# Tuning a nanobody against BDI_2565

The target is BDI_2565, a UPF0102 family protein from *Parabacteroides distasonis*. The site spans a helix near its N-terminus, with both charged and hydrophobic side chains, and strands and loops mostly from near its C-terminus.

Target sequence: MARQNDMGREGESEARAYLVKHGYNVLHTNWHWHHYELDIIAVKEDELIVVEVKTRSEDFLLSPEDAVDTKKIRRIVAAADAYVRYFNIDLPVRFDIVTLIKKETGFLIDHIEDAFYAPCR

Starting nanobody: ELQLVESGGGLVQAGGSLTVSCAASGFTFSKFDMGWSRQAPGKERELVAMIFVDGITTYADTVEGRFTISRDNAKNTLYLQMNSLKPEDTAMYYCVADREERGPRRTRVYEYWGQGTQVTVSG

Predicted complex (target, then binder):
Amino acid sequence: MARQNDMGREGESEARAYLVKHGYNVLHTNWHWHHYELDIIAVKEDELIVVEVKTRSEDFLLSPEDAVDTKKIRRIVAAADAYVRYFNIDLPVRFDIVTLIKKETGFLIDHIEDAFYAPCR
Amino acid sequence: ELQLVESGGGLVQAGGSLTVSCAASGFTFSKFDMGWSRQAPGKERELVAMIFVDGITTYADTVEGRFTISRDNAKNTLYLQMNSLKPEDTAMYYCVADREERGPRRTRVYEYWGQGTQVTVSG
């Protein structure tokens, strides 16, 4: 079920290289604290950008994992809040998704900026 | 027509150093982002380093601080200096070249790669 999406770590170096090429200053990759996990945290233009990395095979034309799941949004937002408090960050937070589609010799990259928002309180 | 030929691999003791290189031909080397990818037996490929046309570099967390990528555009040669080698660095190392995005899709991370050079770190 989620086995294919659990392979997101395979593409993290590729996603990092993509982000650096496009002017992102990467602060952390694979950040863990307690039960929180964030794939990539970066800064660009005075925003903190939390990036979820997904890797898909070329054969996944219809993947339910492409949809933004409310449960996953809540987990990422909670982890980002923990990150901001832990490092005392005073920047607005943006949430992005980077999907890597595996090819025989490389990847195609689909970067969705502002893919979702933190729920209002 | 585009060719990438890796060399300089070998057997080295843990904690040692090694430089691998990649000779490129058949394209305008200075216009390509270049990198090194590695694959250990039974593992997925891992991009270990990139050097972009503007000279900016990036590294995988697993090698940052130990590996240094560089390029010599006059010699059409890419280098990877590997220091403080660990047994987990044992892999086939591939030179990769990437071009800017083609068509409506985003940038492809690698478009070409060579046959590889084996690095074996004994511990």

Every structure and binding outcome here is computed, not measured. Residues are numbered sequentially along each chain, not by an antibody scheme. Each mutant is built on, and compared with, the baseline: the best design so far.

## T58Y+Y110F

Which way does T58Y+Y110F shift affinity? Sharply downward, by prediction. In the baseline, binder Thr58 in CDR2 rests against target Val20, while binder Tyr110 in CDR3 hydrogen-bonds to target Glu14 and touches Thr105 and Gly106. Phenylalanine lacks the hydroxyl for that bond, but the mutant cannot be placed reliably on the target, and neither change can be blamed alone.

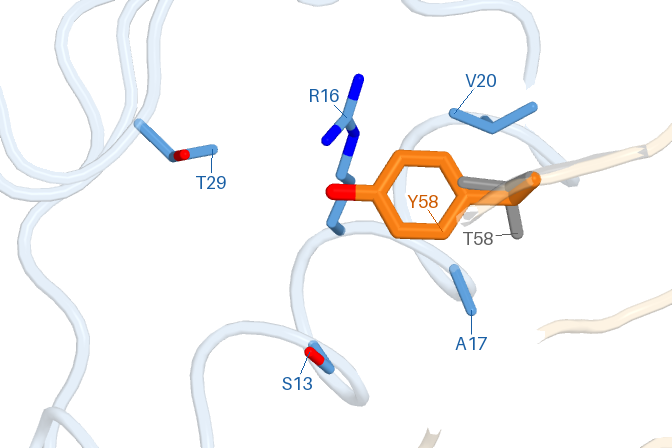
T58Y on the baseline pose near target Arg16, Ala17 and Val20, with the old side chain gray, the new one orange and target residues blue. Dashes in these pictures mark polar contacts in a single prediction; the text counts only contacts that most of the models share.

## R108K

Does R108K enhance binding? No, predicted binding is far weaker. Binder Arg108 in CDR3 only grazes target Phe107 and Leu108, and lysine keeps its charge, yet no dependable pose emerges. Such light contacts do not explain so large a loss.

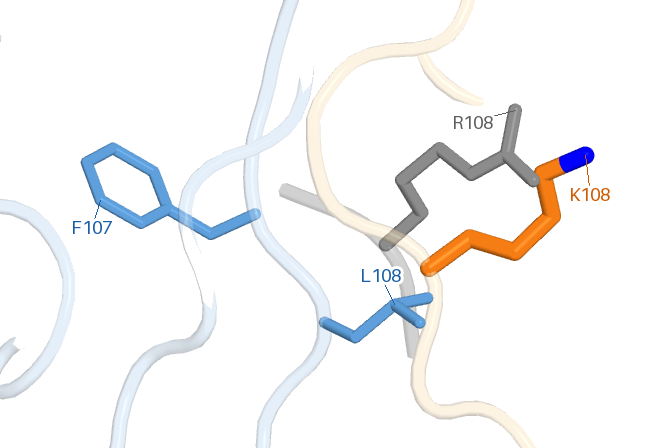
R108K on the baseline pose, beside target Phe107 and Leu108.

## D33E+F52I+R108S

What happens to affinity with D33E+F52I+R108S? It is predicted to fall steeply. Binder Asp33 in CDR1 forms a salt bridge with target Lys21, and binder Phe52 in CDR2 covers target Ala17, Val20 and Lys21. A longer acid and a smaller hydrophobe may fit this helix poorly. However, the mutant's pose is uncertain, and replacing binder Arg108 can be costly by itself.

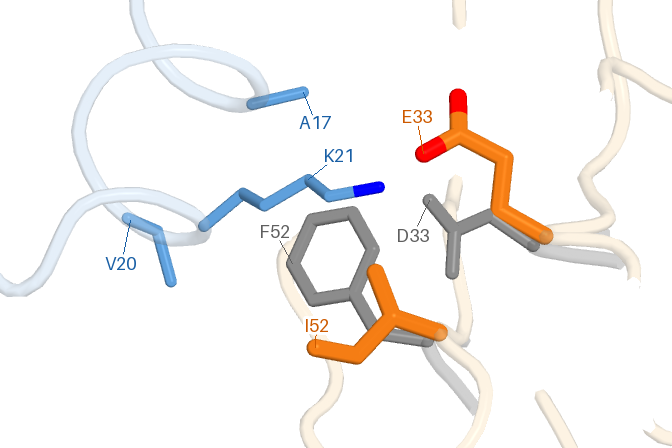
F52I and D33E on the baseline pose, with target Ala17, Val20 and Lys21.

## R105L

Should you prioritize R105L? No, computed binding drops heavily. Binder Arg105 in CDR3 has no consistent partner on the target, yet leucine here leaves the complex without a reliable pose. The contacts offer no explanation.

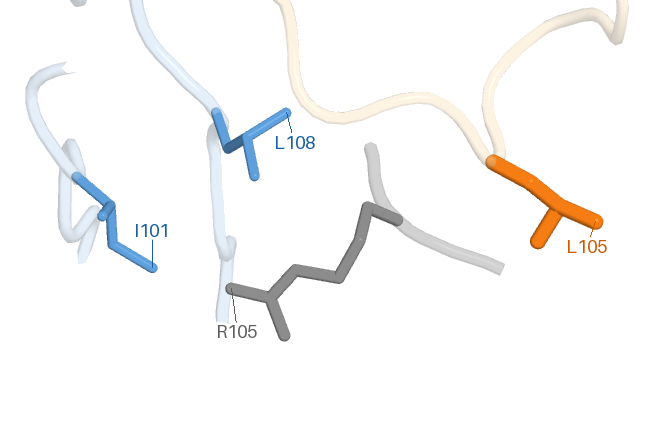
R105L on the baseline pose, with target Ile101 and Leu108.

## R105D

In which direction does R105D move affinity? Neither: predicted affinity is about the same, and the starting design remains the baseline. The binder sits differently, with its Asp105 making a backbone-to-backbone hydrogen bond to target Glu113. It also lies near the negative charges of target Glu113 and Asp114, which may offset that gain. Since aspartate is tolerated and leucine is not, polarity may matter more here than positive charge.

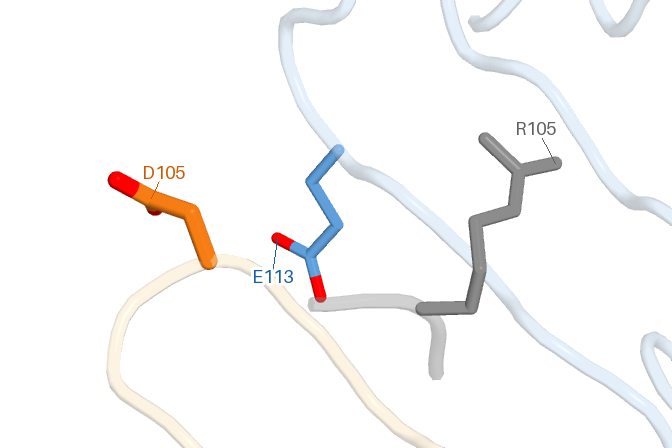
R105D near target Glu113, with the baseline binder laid onto the new pose.

## R102Q+E111R

Does R102Q+E111R strengthen binding? Yes, predicted binding improves, and this mutant becomes the baseline. Neither CDR3 position holds a steady contact beforehand. Now binder Gln102 brushes target His22, and binder Arg111 forms a salt bridge with target Glu14. Offering that acid a positive partner is a plausible benefit, though the two changes are not tested separately.

The pose also shifts. Binder Glu100 gains a salt bridge to target Lys21, and CDR3 picks up contacts with target Ile112 and Glu113, while the binder's framework residues Arg45 and Leu47 lose hydrogen bonds.

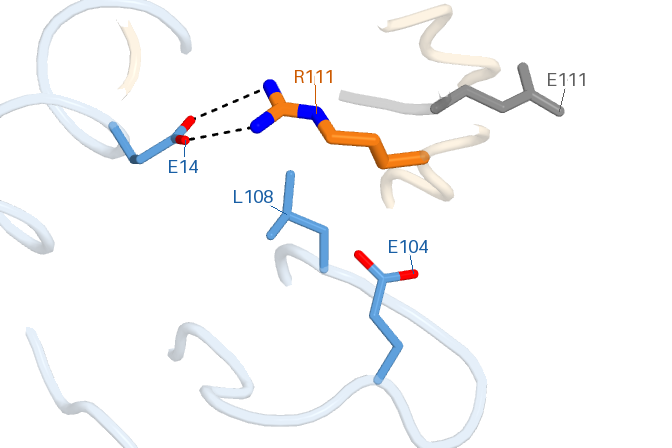
E111R with target Glu14, Glu104 and Leu108.

## T58Y

What does T58Y alone do to affinity? Predicted affinity holds roughly steady, so the baseline stays. Binder Thr58 touches target Ala17 and Val20, whereas tyrosine touches Arg16 and Ala17, apparently an even trade. This casts suspicion on Y110F in the earlier pair, although the baseline has since changed.

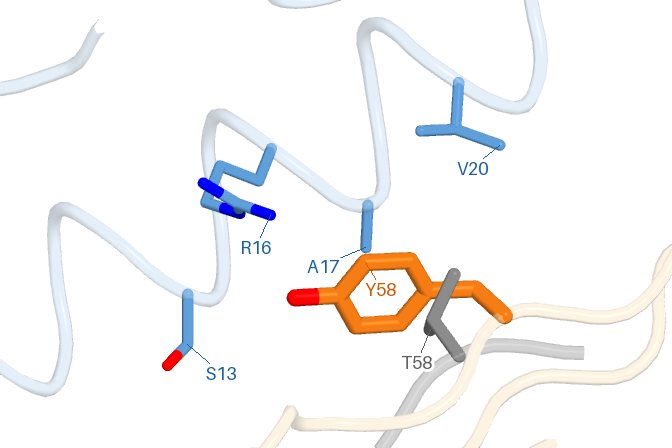
T58Y with target Ser13, Arg16, Ala17 and Val20.

## D54N+T58Y+T107V

Is D54N+T58Y+T107V worth prioritizing? Yes, binding is expected to rise, and all three changes enter the baseline. In CDR2, binder Asn54 hydrogen-bonds to the backbone of target Lys21, where aspartate has no lasting contact. An amide can donate a hydrogen bond and a carboxylate cannot, which may explain the difference.

Binder Tyr58 makes the same trade as before. In CDR3, binder Val107 keeps threonine's backbone bond to target His111 and its contact with target Tyr18, a ring that may prefer a nonpolar neighbor. No single change can claim the gain.

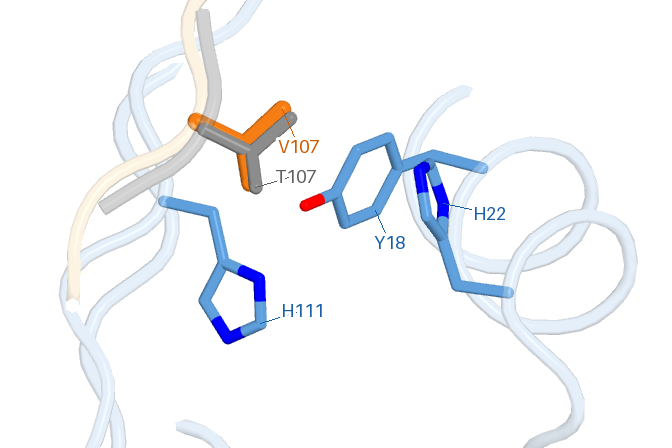
T107V with target Tyr18, His22 and His111.

## N54E+V109M

Where does N54E+V109M take affinity? Far lower, by prediction. Binder Glu54 loses asparagine's bond to the backbone of target Lys21, consistent with a need for a donor. In CDR3, binder Met109 keeps valine's packing and backbone bond with target Ile109, but gives up target Tyr18 and a backbone bond to Leu108. Either change could be responsible.

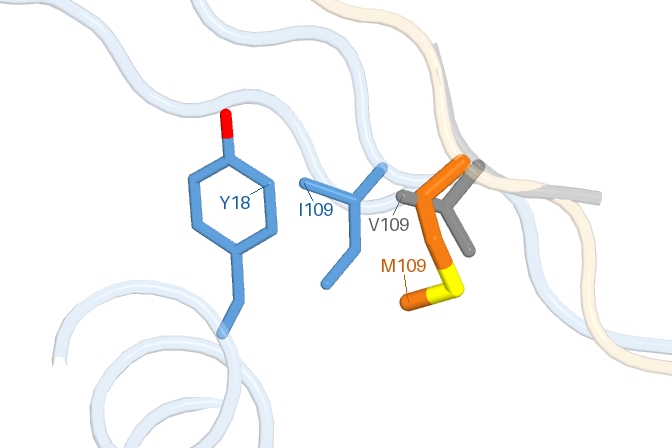
V109M with target Tyr18 and Ile109.

## F52M+N54D

Does F52M+N54D improve binding? No, modelled binding is much reduced. Binder Phe52 spans target Ala17 and Lys21, but methionine reaches only Lys21, and binder Asp54 forfeits the backbone hydrogen bond. Binder Asp33, Leu47 and Tyr58 also lose packing contacts. Gains elsewhere, including a salt bridge from binder Asp98 to target Lys21, apparently fail to compensate.

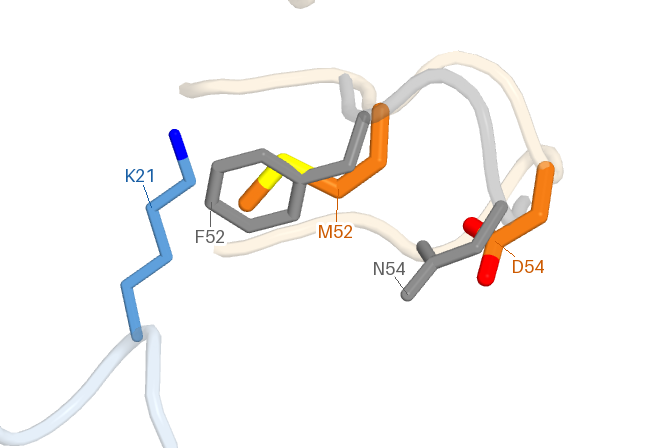
F52M and N54D near target Lys21, with the baseline binder laid onto the new pose.

## Y58L

How does affinity respond to Y58L? It is predicted to rise, making this the new baseline. Binder Leu58 contacts target Arg16, Ala17 and Val20 together, where tyrosine and threonine each cover only part of that patch. A medium-sized hydrophobe seems to suit this helix face.

As the pose shifts, the backbone of binder Tyr59 hydrogen-bonds to target Arg16 and binder Glu100 settles against target Lys21, while binder Arg105 leaves target Glu113 and Asp114.

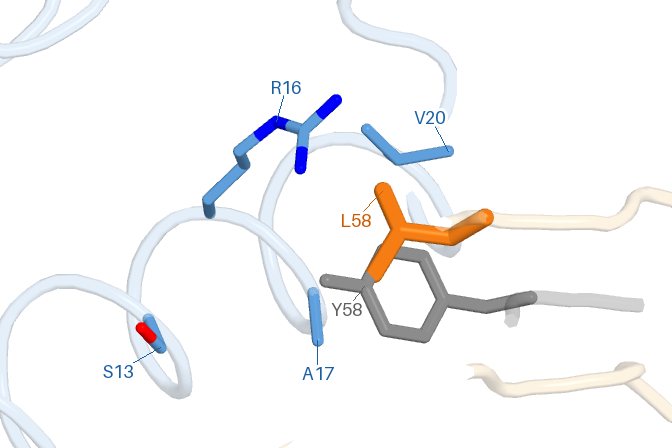
Y58L with target Ser13, Arg16, Ala17 and Val20.

## Y59D+V107M+R111N

Should Y59D+V107M+R111N be a priority? No, predicted binding falls. Binder Asp59 keeps the backbone bond to target Arg16. Binder Met107 keeps its backbone bond to target Ile109 but loses target Tyr18, and binder Asn111 exchanges the salt bridge with target Glu14 for contact with Gly106. Binder Arg106 also loses its bridge to target Asp110. These lost side-chain contacts are a likely cost, though their shares are unknown.

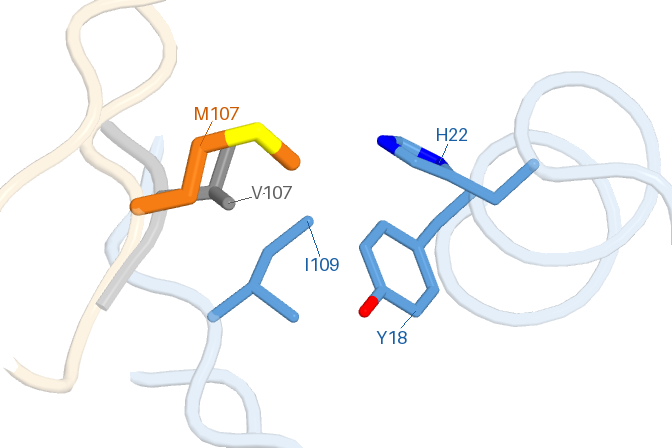
V107M with target Tyr18, His22 and Ile109.

## L58D

Which way does L58D push affinity? Steeply down, in the prediction. Binder Asp58 only skims target Ala17, abandoning leucine's contacts with Arg16 and Val20. The pose shifts, separating binder Phe52 from target Ala17 and breaking the bond from binder Tyr59 to target Arg16. A short, charged side chain probably suits this largely nonpolar patch poorly, even with an arginine nearby.

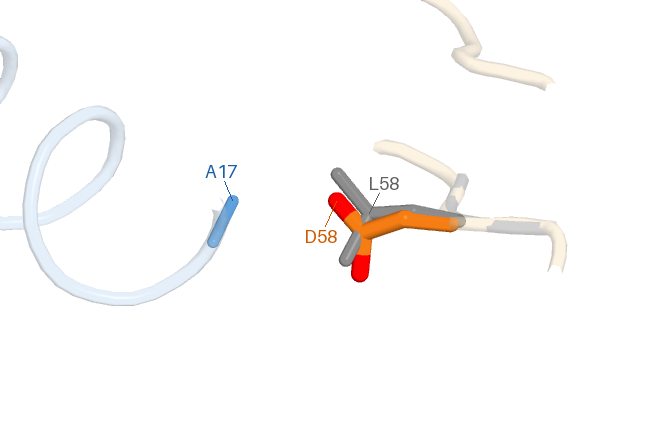
L58D near target Ala17, with the baseline binder laid onto the new pose.

## E100Y

Does E100Y enhance binding? No, binding is predicted to weaken greatly. Binder Glu100 in CDR3 lies against target Lys21, pairs with its charge and hydrogen-bonds to target His22. The mutant has no trustworthy pose, but a bulky, neutral tyrosine cannot keep the salt bridge, a likely reason for the drop.

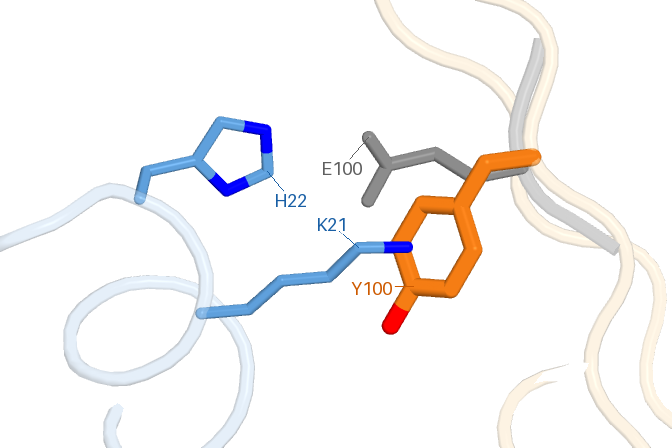
E100Y on the baseline pose, with target Lys21 and His22.

## F52M+L58I+Y110E

What happens to affinity with F52M+L58I+Y110E? Computed affinity falls sharply. Binder Met52 keeps target Lys21 but loses Ala17 and Val20, and binder Ile58 holds none of leucine's contacts. Binder Glu110 meets target Leu108, where tyrosine only grazes Thr105. The pose shifts too. Poorer packing on the helix is a reasonable explanation, but the three changes cannot be separated.

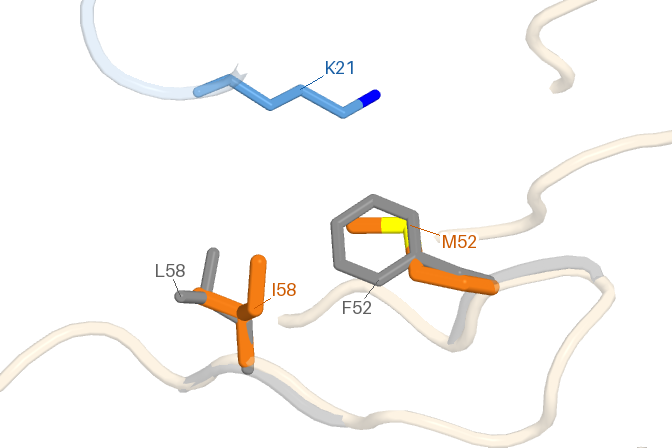
F52M and L58I near target Lys21, with the baseline binder laid onto the new pose.

## The best design: D54N+T58L+R102Q+T107V+E111R

The baseline reached with Y58L is the best overall, with a confidently modelled interface and far better predicted binding than the start.

Final sequence: ELQLVESGGGLVQAGGSLTVSCAASGFTFSKFDMGWSRQAPGKERELVAMIFVNGITLYADTVEGRFTISRDNAKNTLYLQMNSLKPEDTAMYYCVADREEQGPRRVRVYRYWGQGTQVTVSG

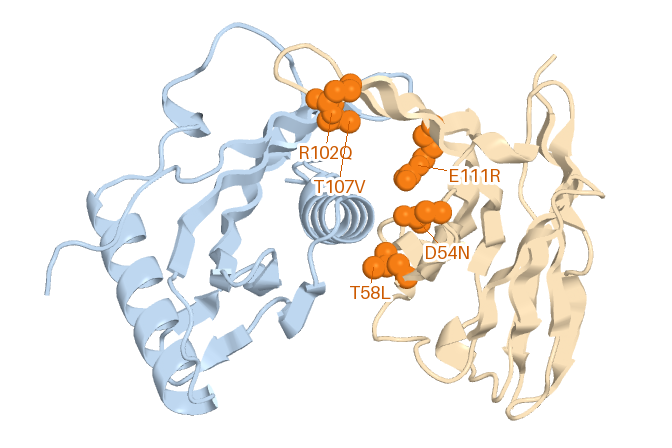
The final complex, with the target pale blue, the binder pale orange and side chains that differ from the start as orange spheres.

## What this target wants

The predictions favor hydrophobic cover for the target helix around Ala17 and Val20, supplied by binder Phe52 and Leu58. Around that patch they favor complementary charges: binder Asp33 and Glu100 for target Lys21, binder Arg111 for target Glu14, binder Arg45 for target Glu10, and binder Arg105 and Arg106 for target Asp110.

They also favor CDR3 pairing backbone to backbone with the target strand at Phe107 and Ile109, through binder Val107 and Val109, with Arg108 retained between them. Asparagine appears preferable at binder position 54, although its hydrogen bond is not among the final contacts.

The clearest changes to avoid are L58D, E100Y, R105L and R108K, each predicted to be very costly alone. Methionine at binder positions 52, 107 or 109, an acid at 54 and replacements for Tyr110 also look unfavorable, but that evidence comes only from combined changes.